A phenylalanine lies exposed on a strand of the target, an S1 motif domain-containing protein from Actinomycetes. Around it sit a lysine, a glutamate, a loop bearing a proline and another phenylalanine, and a run of arginines. The binder is a helical minibinder of 94 residues. Every structure and binding effect here is inferred by computation, not observed.

Target: MQQVGQIVRGRVTKLVPFGAFVRIEDRRDGFEGLVHNTELAAGQVDKPEDIVQVGDDLRVKIIDVDPKRRRITLSRKQAIAAG

Starting binder: MSEKEVYKELKKLLKKVKKIIEKLPEDKREIALEVYKSALESLEEGESFSRIEMEYRGAYFFLRDYYGDKDETIKELIEAYEKAVKVAEKALSQ

Structure prediction before any mutation:
Amino acid sequence: MQQVGQIVRGRVTKLVPFGAFVRIEDRRDGFEGLVHNTELAAGQVDKPEDIVQVGDDLRVKIIDVDPKRRRITLSRKQAIAAG
Amino acid sequence: MSEKEVYKELKKLLKKVKKIIEKLPEDKREIALEVYKSALESLEEGESFSRIEMEYRGAYFFLRDYYGDKDETIKELIEAYEKAVKVAEKALSQ
């Protein structure tokens, strides 16, 4: 189970109007999480494709885990802030 | 419900989503159509129910925030996504 606060590497798999899906490569079946537009970069993000592209490798911070829904929420801007 | 039946039910709900979007004024359809196209693509590609749940829940909140929830057609739209989320969630618990 991934833990909140952990910074991991992932790869962008899809862009949607509200963010980017990122696959985290720490398990054989690979978990995917969502980076909402507000978490892609500091400042206003209008479209995720202004910041990232499918196939990009990112450092992301896990900011929420809902194990019942198997949902992981990620932040690129917080991973950048942590150095 | 089998995996095949879950995907079939989700596709049925997305057909409803498309019809609801067609009720919106033409100048208000573009964002809803972009979200719909992504949701349909994920379903047709056979994405995991976890990925589908995550995307469709995101769609629910995004559309609610983007359009507001006072318009009756928008309420129908986000409720269709909410129902789809529940279908995917139920599949995950099995």

Binder helix 3 crosses the central phenylalanine, target Phe21. Helix 2 meets target Lys14 and Pro17, and helix 4 reaches target Arg69 and Arg70. Substitutions are always in the binder, and each design is compared with the working design, the best so far.

## Design 1

Met54Ser, Glu55Asp and Leu92Gln come out far behind the start in the prediction. No reliable binding arrangement emerges. Met54 and Glu55 normally rest on target Phe21, and Leu92 on target Arg69 and Arg70, so shorter or more polar replacements plausibly strip away packing.

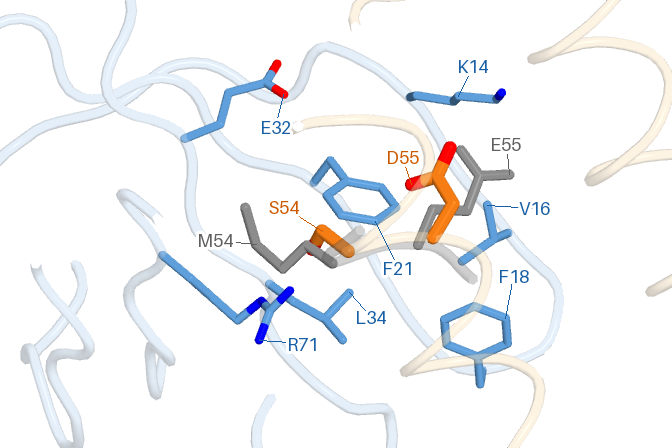
Met54Ser and Glu55Asp near target Phe21, with old side chains gray, new ones orange and target residues blue. Here and below, any dashes link polar atoms that lie close in one sampled model; the description keeps to bonds found in a majority of the models.

## Design 2

With Ser42Ala, Gly58Leu and Phe62Tyr, the prediction falls far behind. The binder's placement is uncertain. Alanine cannot keep Ser42's hydrogen bond to target Lys14, and the helix 3 substitutions add bulk beside target Phe18, but their effects cannot be separated.

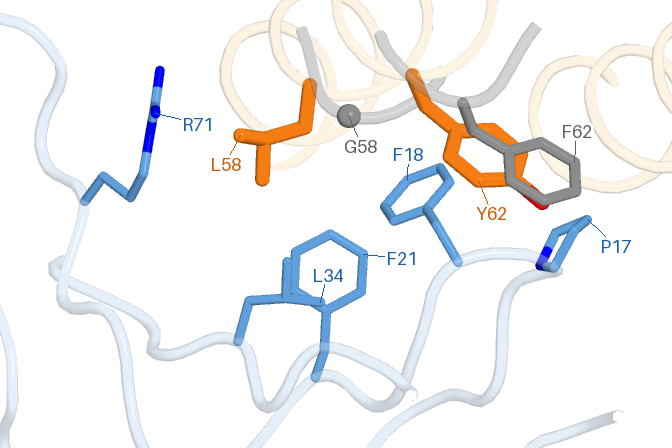
Phe62Tyr and Gly58Leu near target Pro17 and Phe18.

## Design 3

Ser50Tyr, Arg51Ile and Phe62Trp also finish far behind. Tyr50 adds packing and still bonds to the backbone of target Arg70. However, Ile51 gives up the salt bridge to target Glu32 and contact with target Lys14 and Phe21, while Trp62 loses target Pro17. Larger rings apparently do not compensate.

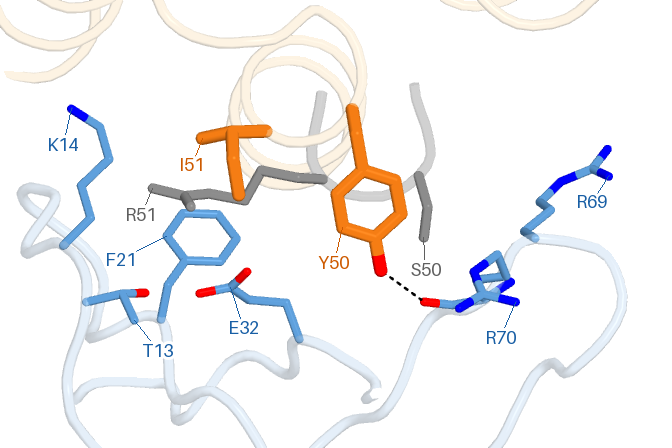
Arg51Ile and Ser50Tyr near target Phe21, Glu32 and Arg70.

## Design 4

Arg51Phe, Met54Tyr and Glu89Pro come out behind in the prediction. Tyr54 gains a hydrogen bond to the backbone of target Ile72, but the salt bridges from binder 51 to target Glu32 and from binder 89 to target Arg69 disappear. Proline may also disturb helix 4.

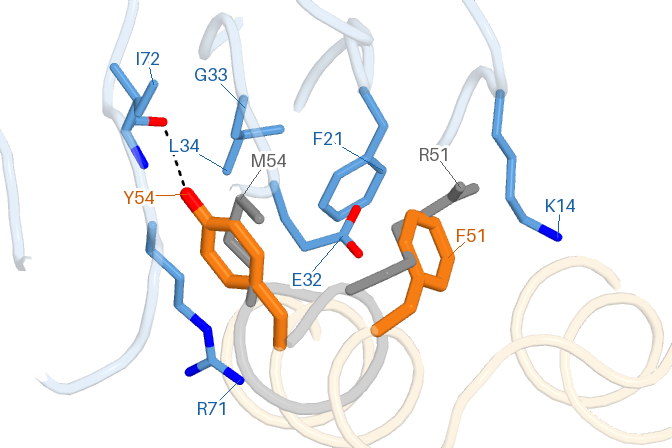
Met54Tyr and Arg51Phe near target Phe21, Glu32 and Ile72.

## Design 5

The prediction puts Glu41Lys, Arg51Ala and Glu89Asp far behind. Asp89 preserves the pairing with target Arg69, so the likelier costs lie elsewhere. Lys41 loses the salt bridge to target Lys14, and Ala51 only brushes up against target Glu32, no longer reaching target Phe21.

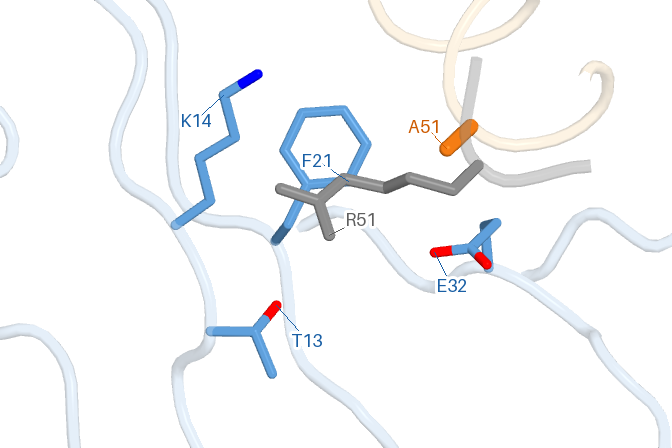
Arg51Ala near target Lys14, Phe21 and Glu32.

## Design 6

Glu55Ile, Arg57Asp and Gly58Tyr land far behind. Locally they look attractive: Asp57 turns a like-charge encounter with target Arg71 into a salt bridge, and the other two add packing. Yet binder Ser38 and Ser42 lose hydrogen bonds to target Lys14, suggesting that helix 2 shifts.

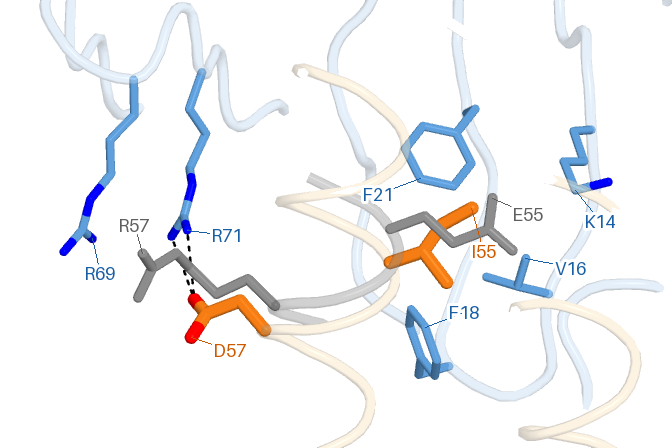
Glu55Ile and Arg57Asp near target Lys14, Phe21 and Arg71.

## Design 7

Combining Glu34Gln, Glu55Tyr and Arg57Leu leaves the design far behind. No dependable complex is modelled. Glu34 only grazes target Pro17, and Arg57 lies among target arginines. Tyrosine at 55 might crowd target Phe21, though that is conjecture.

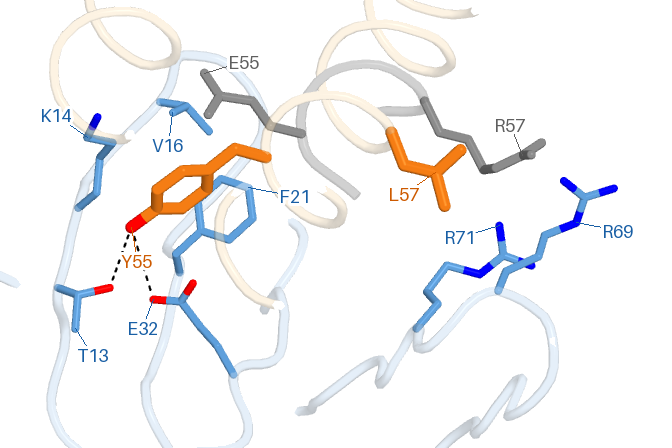
Glu55Tyr and Arg57Leu near target Phe21, Arg69 and Arg71.

## Design 8

Glu41Lys, Gly58Ser and Ala59Gly trail the working design in the prediction. Ser58 now rests against target Phe18, but the charge reversal at 41 again removes the salt bridge to target Lys14, and binder Phe62 leaves target Pro17. Glycine may also loosen helix 3.

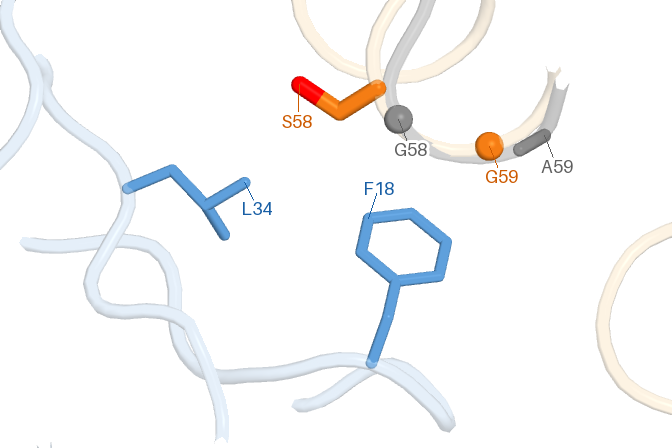
Gly58Ser and Ala59Gly near target Phe18 and Leu34.

## Design 9

Arg57Lys, Gly58Asn and Phe62Tyr come out far behind. Asn58 hydrogen-bonds to target His36, and Tyr62 keeps the phenylalanine's contacts. Lys57 stops packing against target Arg71 while retaining the unfavorable charge. These modest changes do not explain so large a drop.

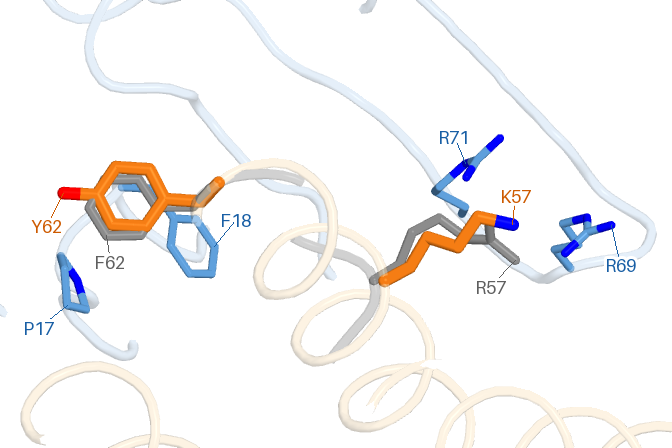
Arg57Lys and Phe62Tyr near target Pro17, Phe18 and Arg71.

## Design 10

For Glu34Asp, Glu55Thr and Gly58Asp, the predicted result is far behind. The binder finds no convincing position. Threonine may be too short to cover target Phe21 as Glu55 does, and Asp58 would put a charge beside the ring of target Phe18.

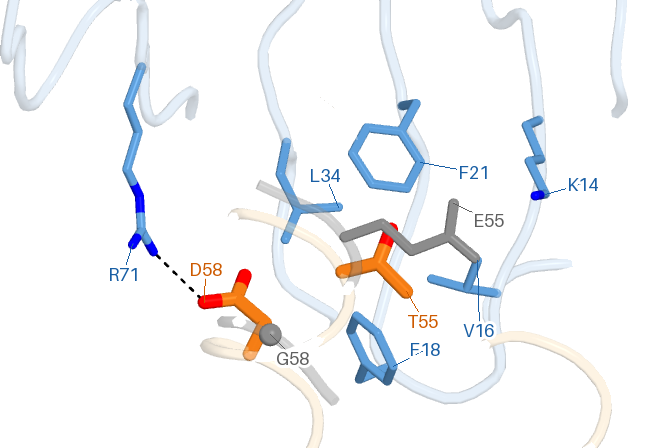
Glu55Thr and Gly58Asp near target Phe18 and Phe21.

## Design 11

Glu41Lys, Glu55Tyr and Ala59Pro fall far behind in the prediction. With no trustworthy complex, the reasons are guesses: Lys41 cannot pair with target Lys14, and a proline within helix 3 could bend the main binding surface.

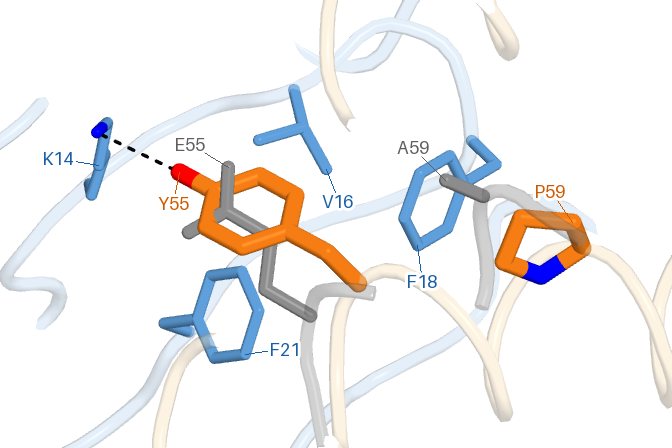
Glu55Tyr and Ala59Pro near target Phe18 and Phe21.

## Design 12

Ile31Met, Glu47Arg and Glu89Phe come out ahead in the prediction. In the binder's loop, Glu47 faces the like charge of target Glu32, whereas Arg47 forms a salt bridge with it, despite sitting near target Arg23. Met31 reaches target Pro17 from helix 2.

Phe89 gives up a salt bridge but lies against target Lys68 and Arg69, whose long side chains can suit an aromatic ring. Binder Glu53 now pairs with that arginine. No single substitution can be credited, and all three enter the working design.

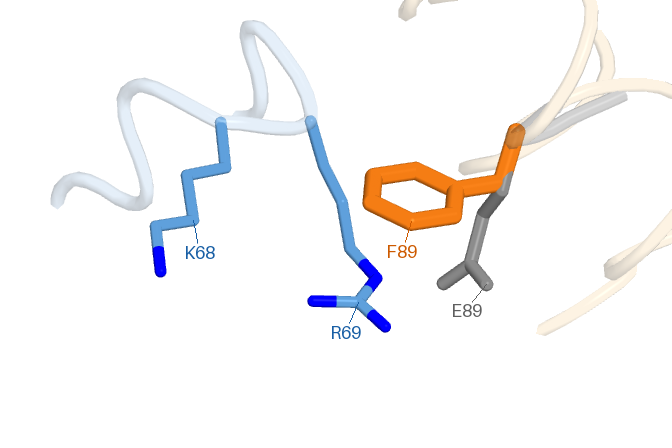
Glu89Phe near target Lys68 and Arg69.

## Design 13

Arg51Ile, Glu55Ile and Phe89Tyr slip behind the new working design. Tyr89 keeps the same contacts, and both isoleucines touch target Phe21. But the salt bridge from 51 to target Glu32 goes, as do the bonds from binder Ser38 and Ser42 to target Lys14. That echoes design 6, so Ile55 may be intruding on the lysine.

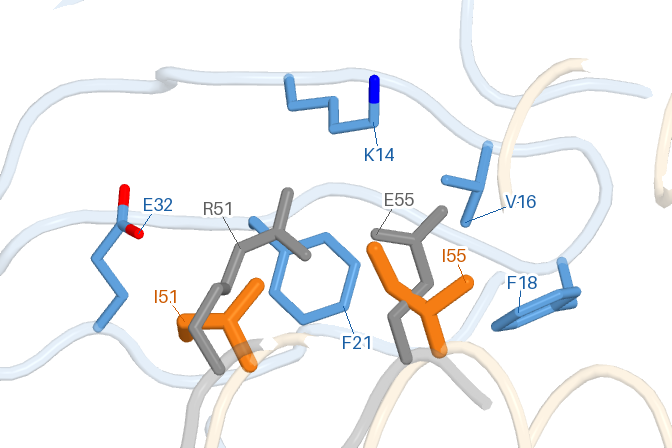
Arg51Ile and Glu55Ile near target Lys14, Phe21 and Glu32.

## Design 14

With Glu53Asp, Glu55Arg and Phe89Leu, the design ends far behind. Its docking is unresolved. Asp53 may fall short of target Arg69, Leu89 offers that residue no ring, and Arg55 would bring positive charge near target Lys14.

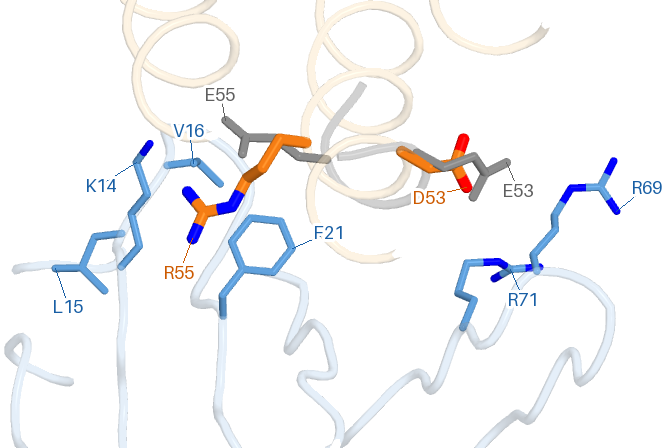
Glu55Arg and Glu53Asp, laid onto the earlier design's pose, near target Lys14, Phe21 and Arg69.

## Design 15

Leu10Val, Leu13Ile and Met54His come out behind. The helix 1 positions make no lasting contact with the target. His54 keeps most of the methionine's neighbors but loses target Gly33. A rigid ring may fit less well, though altered packing within the binder could also matter.

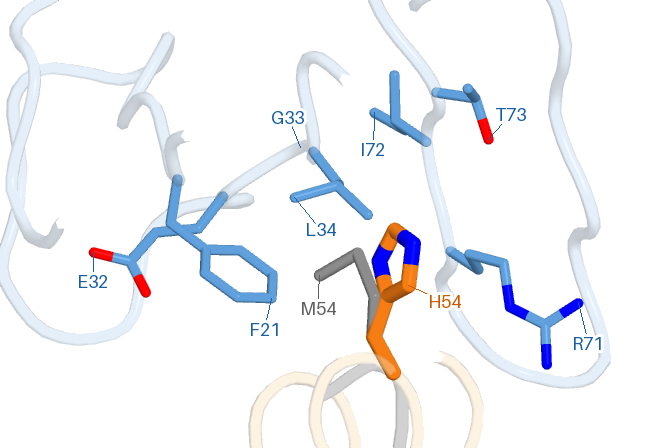
Met54His near target Phe21, Gly33, Leu34 and Arg71.

## Design 16

The prediction places Ser38Tyr, Ser42Tyr and Met54Ala far behind. No credible complex forms. Bulky rings replace the helix 2 serines that hold target Lys14, while alanine probably leaves a gap over target Phe21.

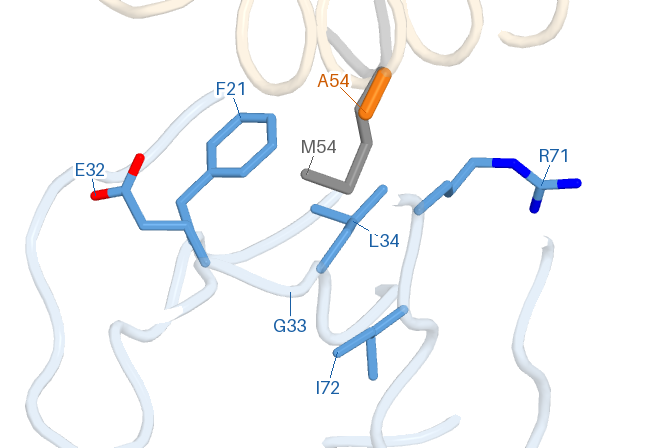
Met54Ala, laid onto the earlier design's pose, near target Phe21 and Arg71.

## Design 17

Arg51Met, Gly58Val and Leu92Trp finish far behind in the prediction. Val58 gains packing with target Phe18 and Leu34, and Trp92 with target Lys68. However, Met51 cannot form a salt bridge with target Glu32, and binder Ser38, Ser50 and Glu53 each lose contact. The added bulk may unseat the helices.

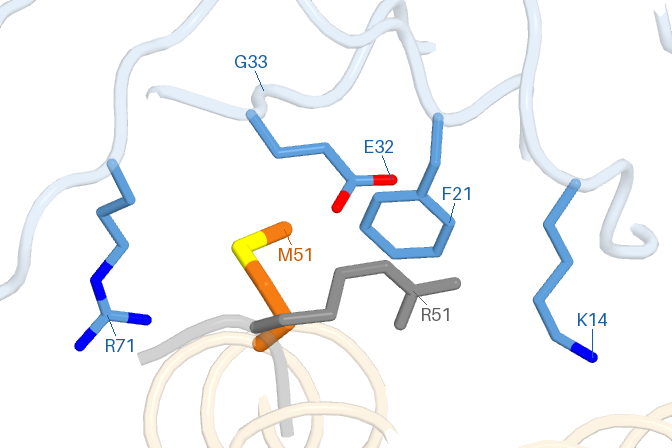
Arg51Met near target Lys14, Phe21 and Glu32.

## Design 18

Leu10Val, Arg51Val and Met54Gln move ahead in the prediction. Val51 still touches target Phe21 and Glu32, shedding both the salt bridge and the like charge near target Lys14. Binder Arg47 still pairs with that glutamate and now hydrogen-bonds to target Thr13, which may make Arg51 dispensable.

Gln54, about as long as methionine, stays against target Phe21 and Arg71 and adds a hydrogen bond to the backbone of target Glu32. Val10 remains off the interface, and Met31 leaves target Pro17. All three substitutions are carried forward, their individual contributions unknown.

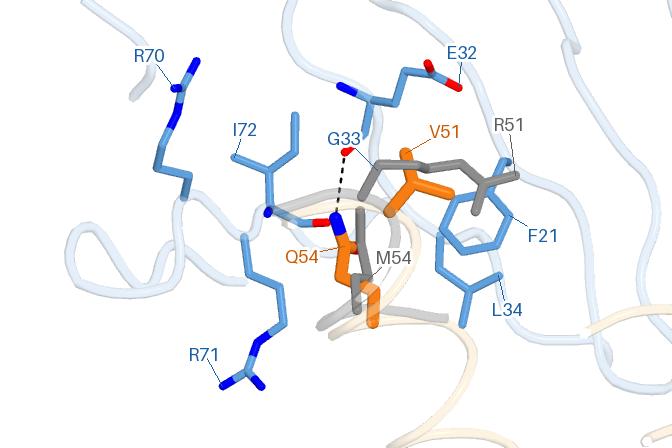
Met54Gln and Arg51Val near target Phe21, Glu32 and Arg71.

## Design 19

Val35Gly, Val51Ile and Glu53Ala come out far behind. The model cannot place the binder with assurance. Glycine removes the side chain resting on target Pro17, and alanine cannot pair with target Arg69, so the small enlargement at 51 need not be responsible.

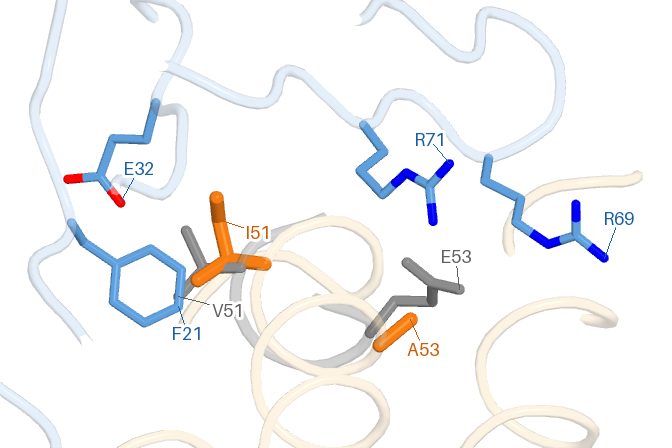
Val51Ile and Glu53Ala near target Phe21, Glu32 and Arg69.

## The resulting binder

Design 18 is the best overall, far ahead of the start in the prediction and with a confidently modelled interface. It carries Leu10Val, Ile31Met, Glu47Arg, Arg51Val, Met54Gln and Glu89Phe.

Final binder: MSEKEVYKEVKKLLKKVKKIIEKLPEDKREMALEVYKSALESLEEGRSFSVIEQEYRGAYFFLRDYYGDKDETIKELIEAYEKAVKVAFKALSQ

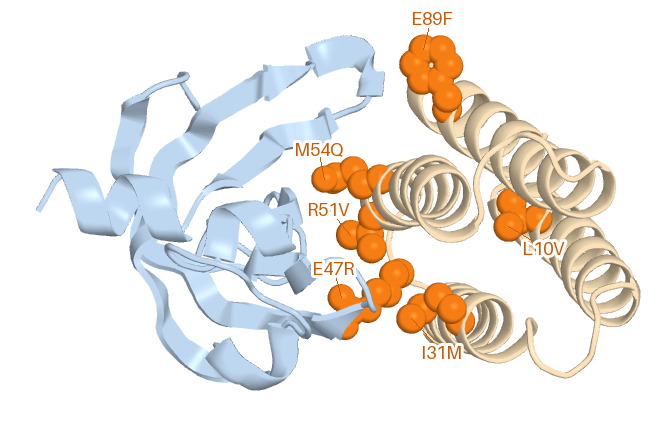
The whole final complex, target pale blue and binder pale orange, with side chains that differ from the start as orange spheres.

## What this target wants

Because substitutions come in groups, these preferences are inferences. Over target Phe21, the predictions favor a compact valine at binder 51, a long side chain at 54, ideally glutamine bonding to the target backbone, and glutamate at 55. Target Lys14 is best served by small hydroxyls at binder 38 and 42 and acids at 41 and 55, and target Glu32 and Thr13 by arginine at 47.

Along target Lys68 to Arg71, the favored binder residues are Ser50 for a backbone bond, Glu53 for a salt bridge, and Phe89 and Leu92 for packing. Binder Val35 and Phe62 supply nonpolar cover for target Pro17 and Phe18.

The predictions argue against lysine at binder 41, very short residues at 54 and proline in the contacting helices. Every design that replaces Glu55 or Gly58 falls behind, even with new contacts, so avoid extra bulk that costs the hydrogen bonds to target Lys14.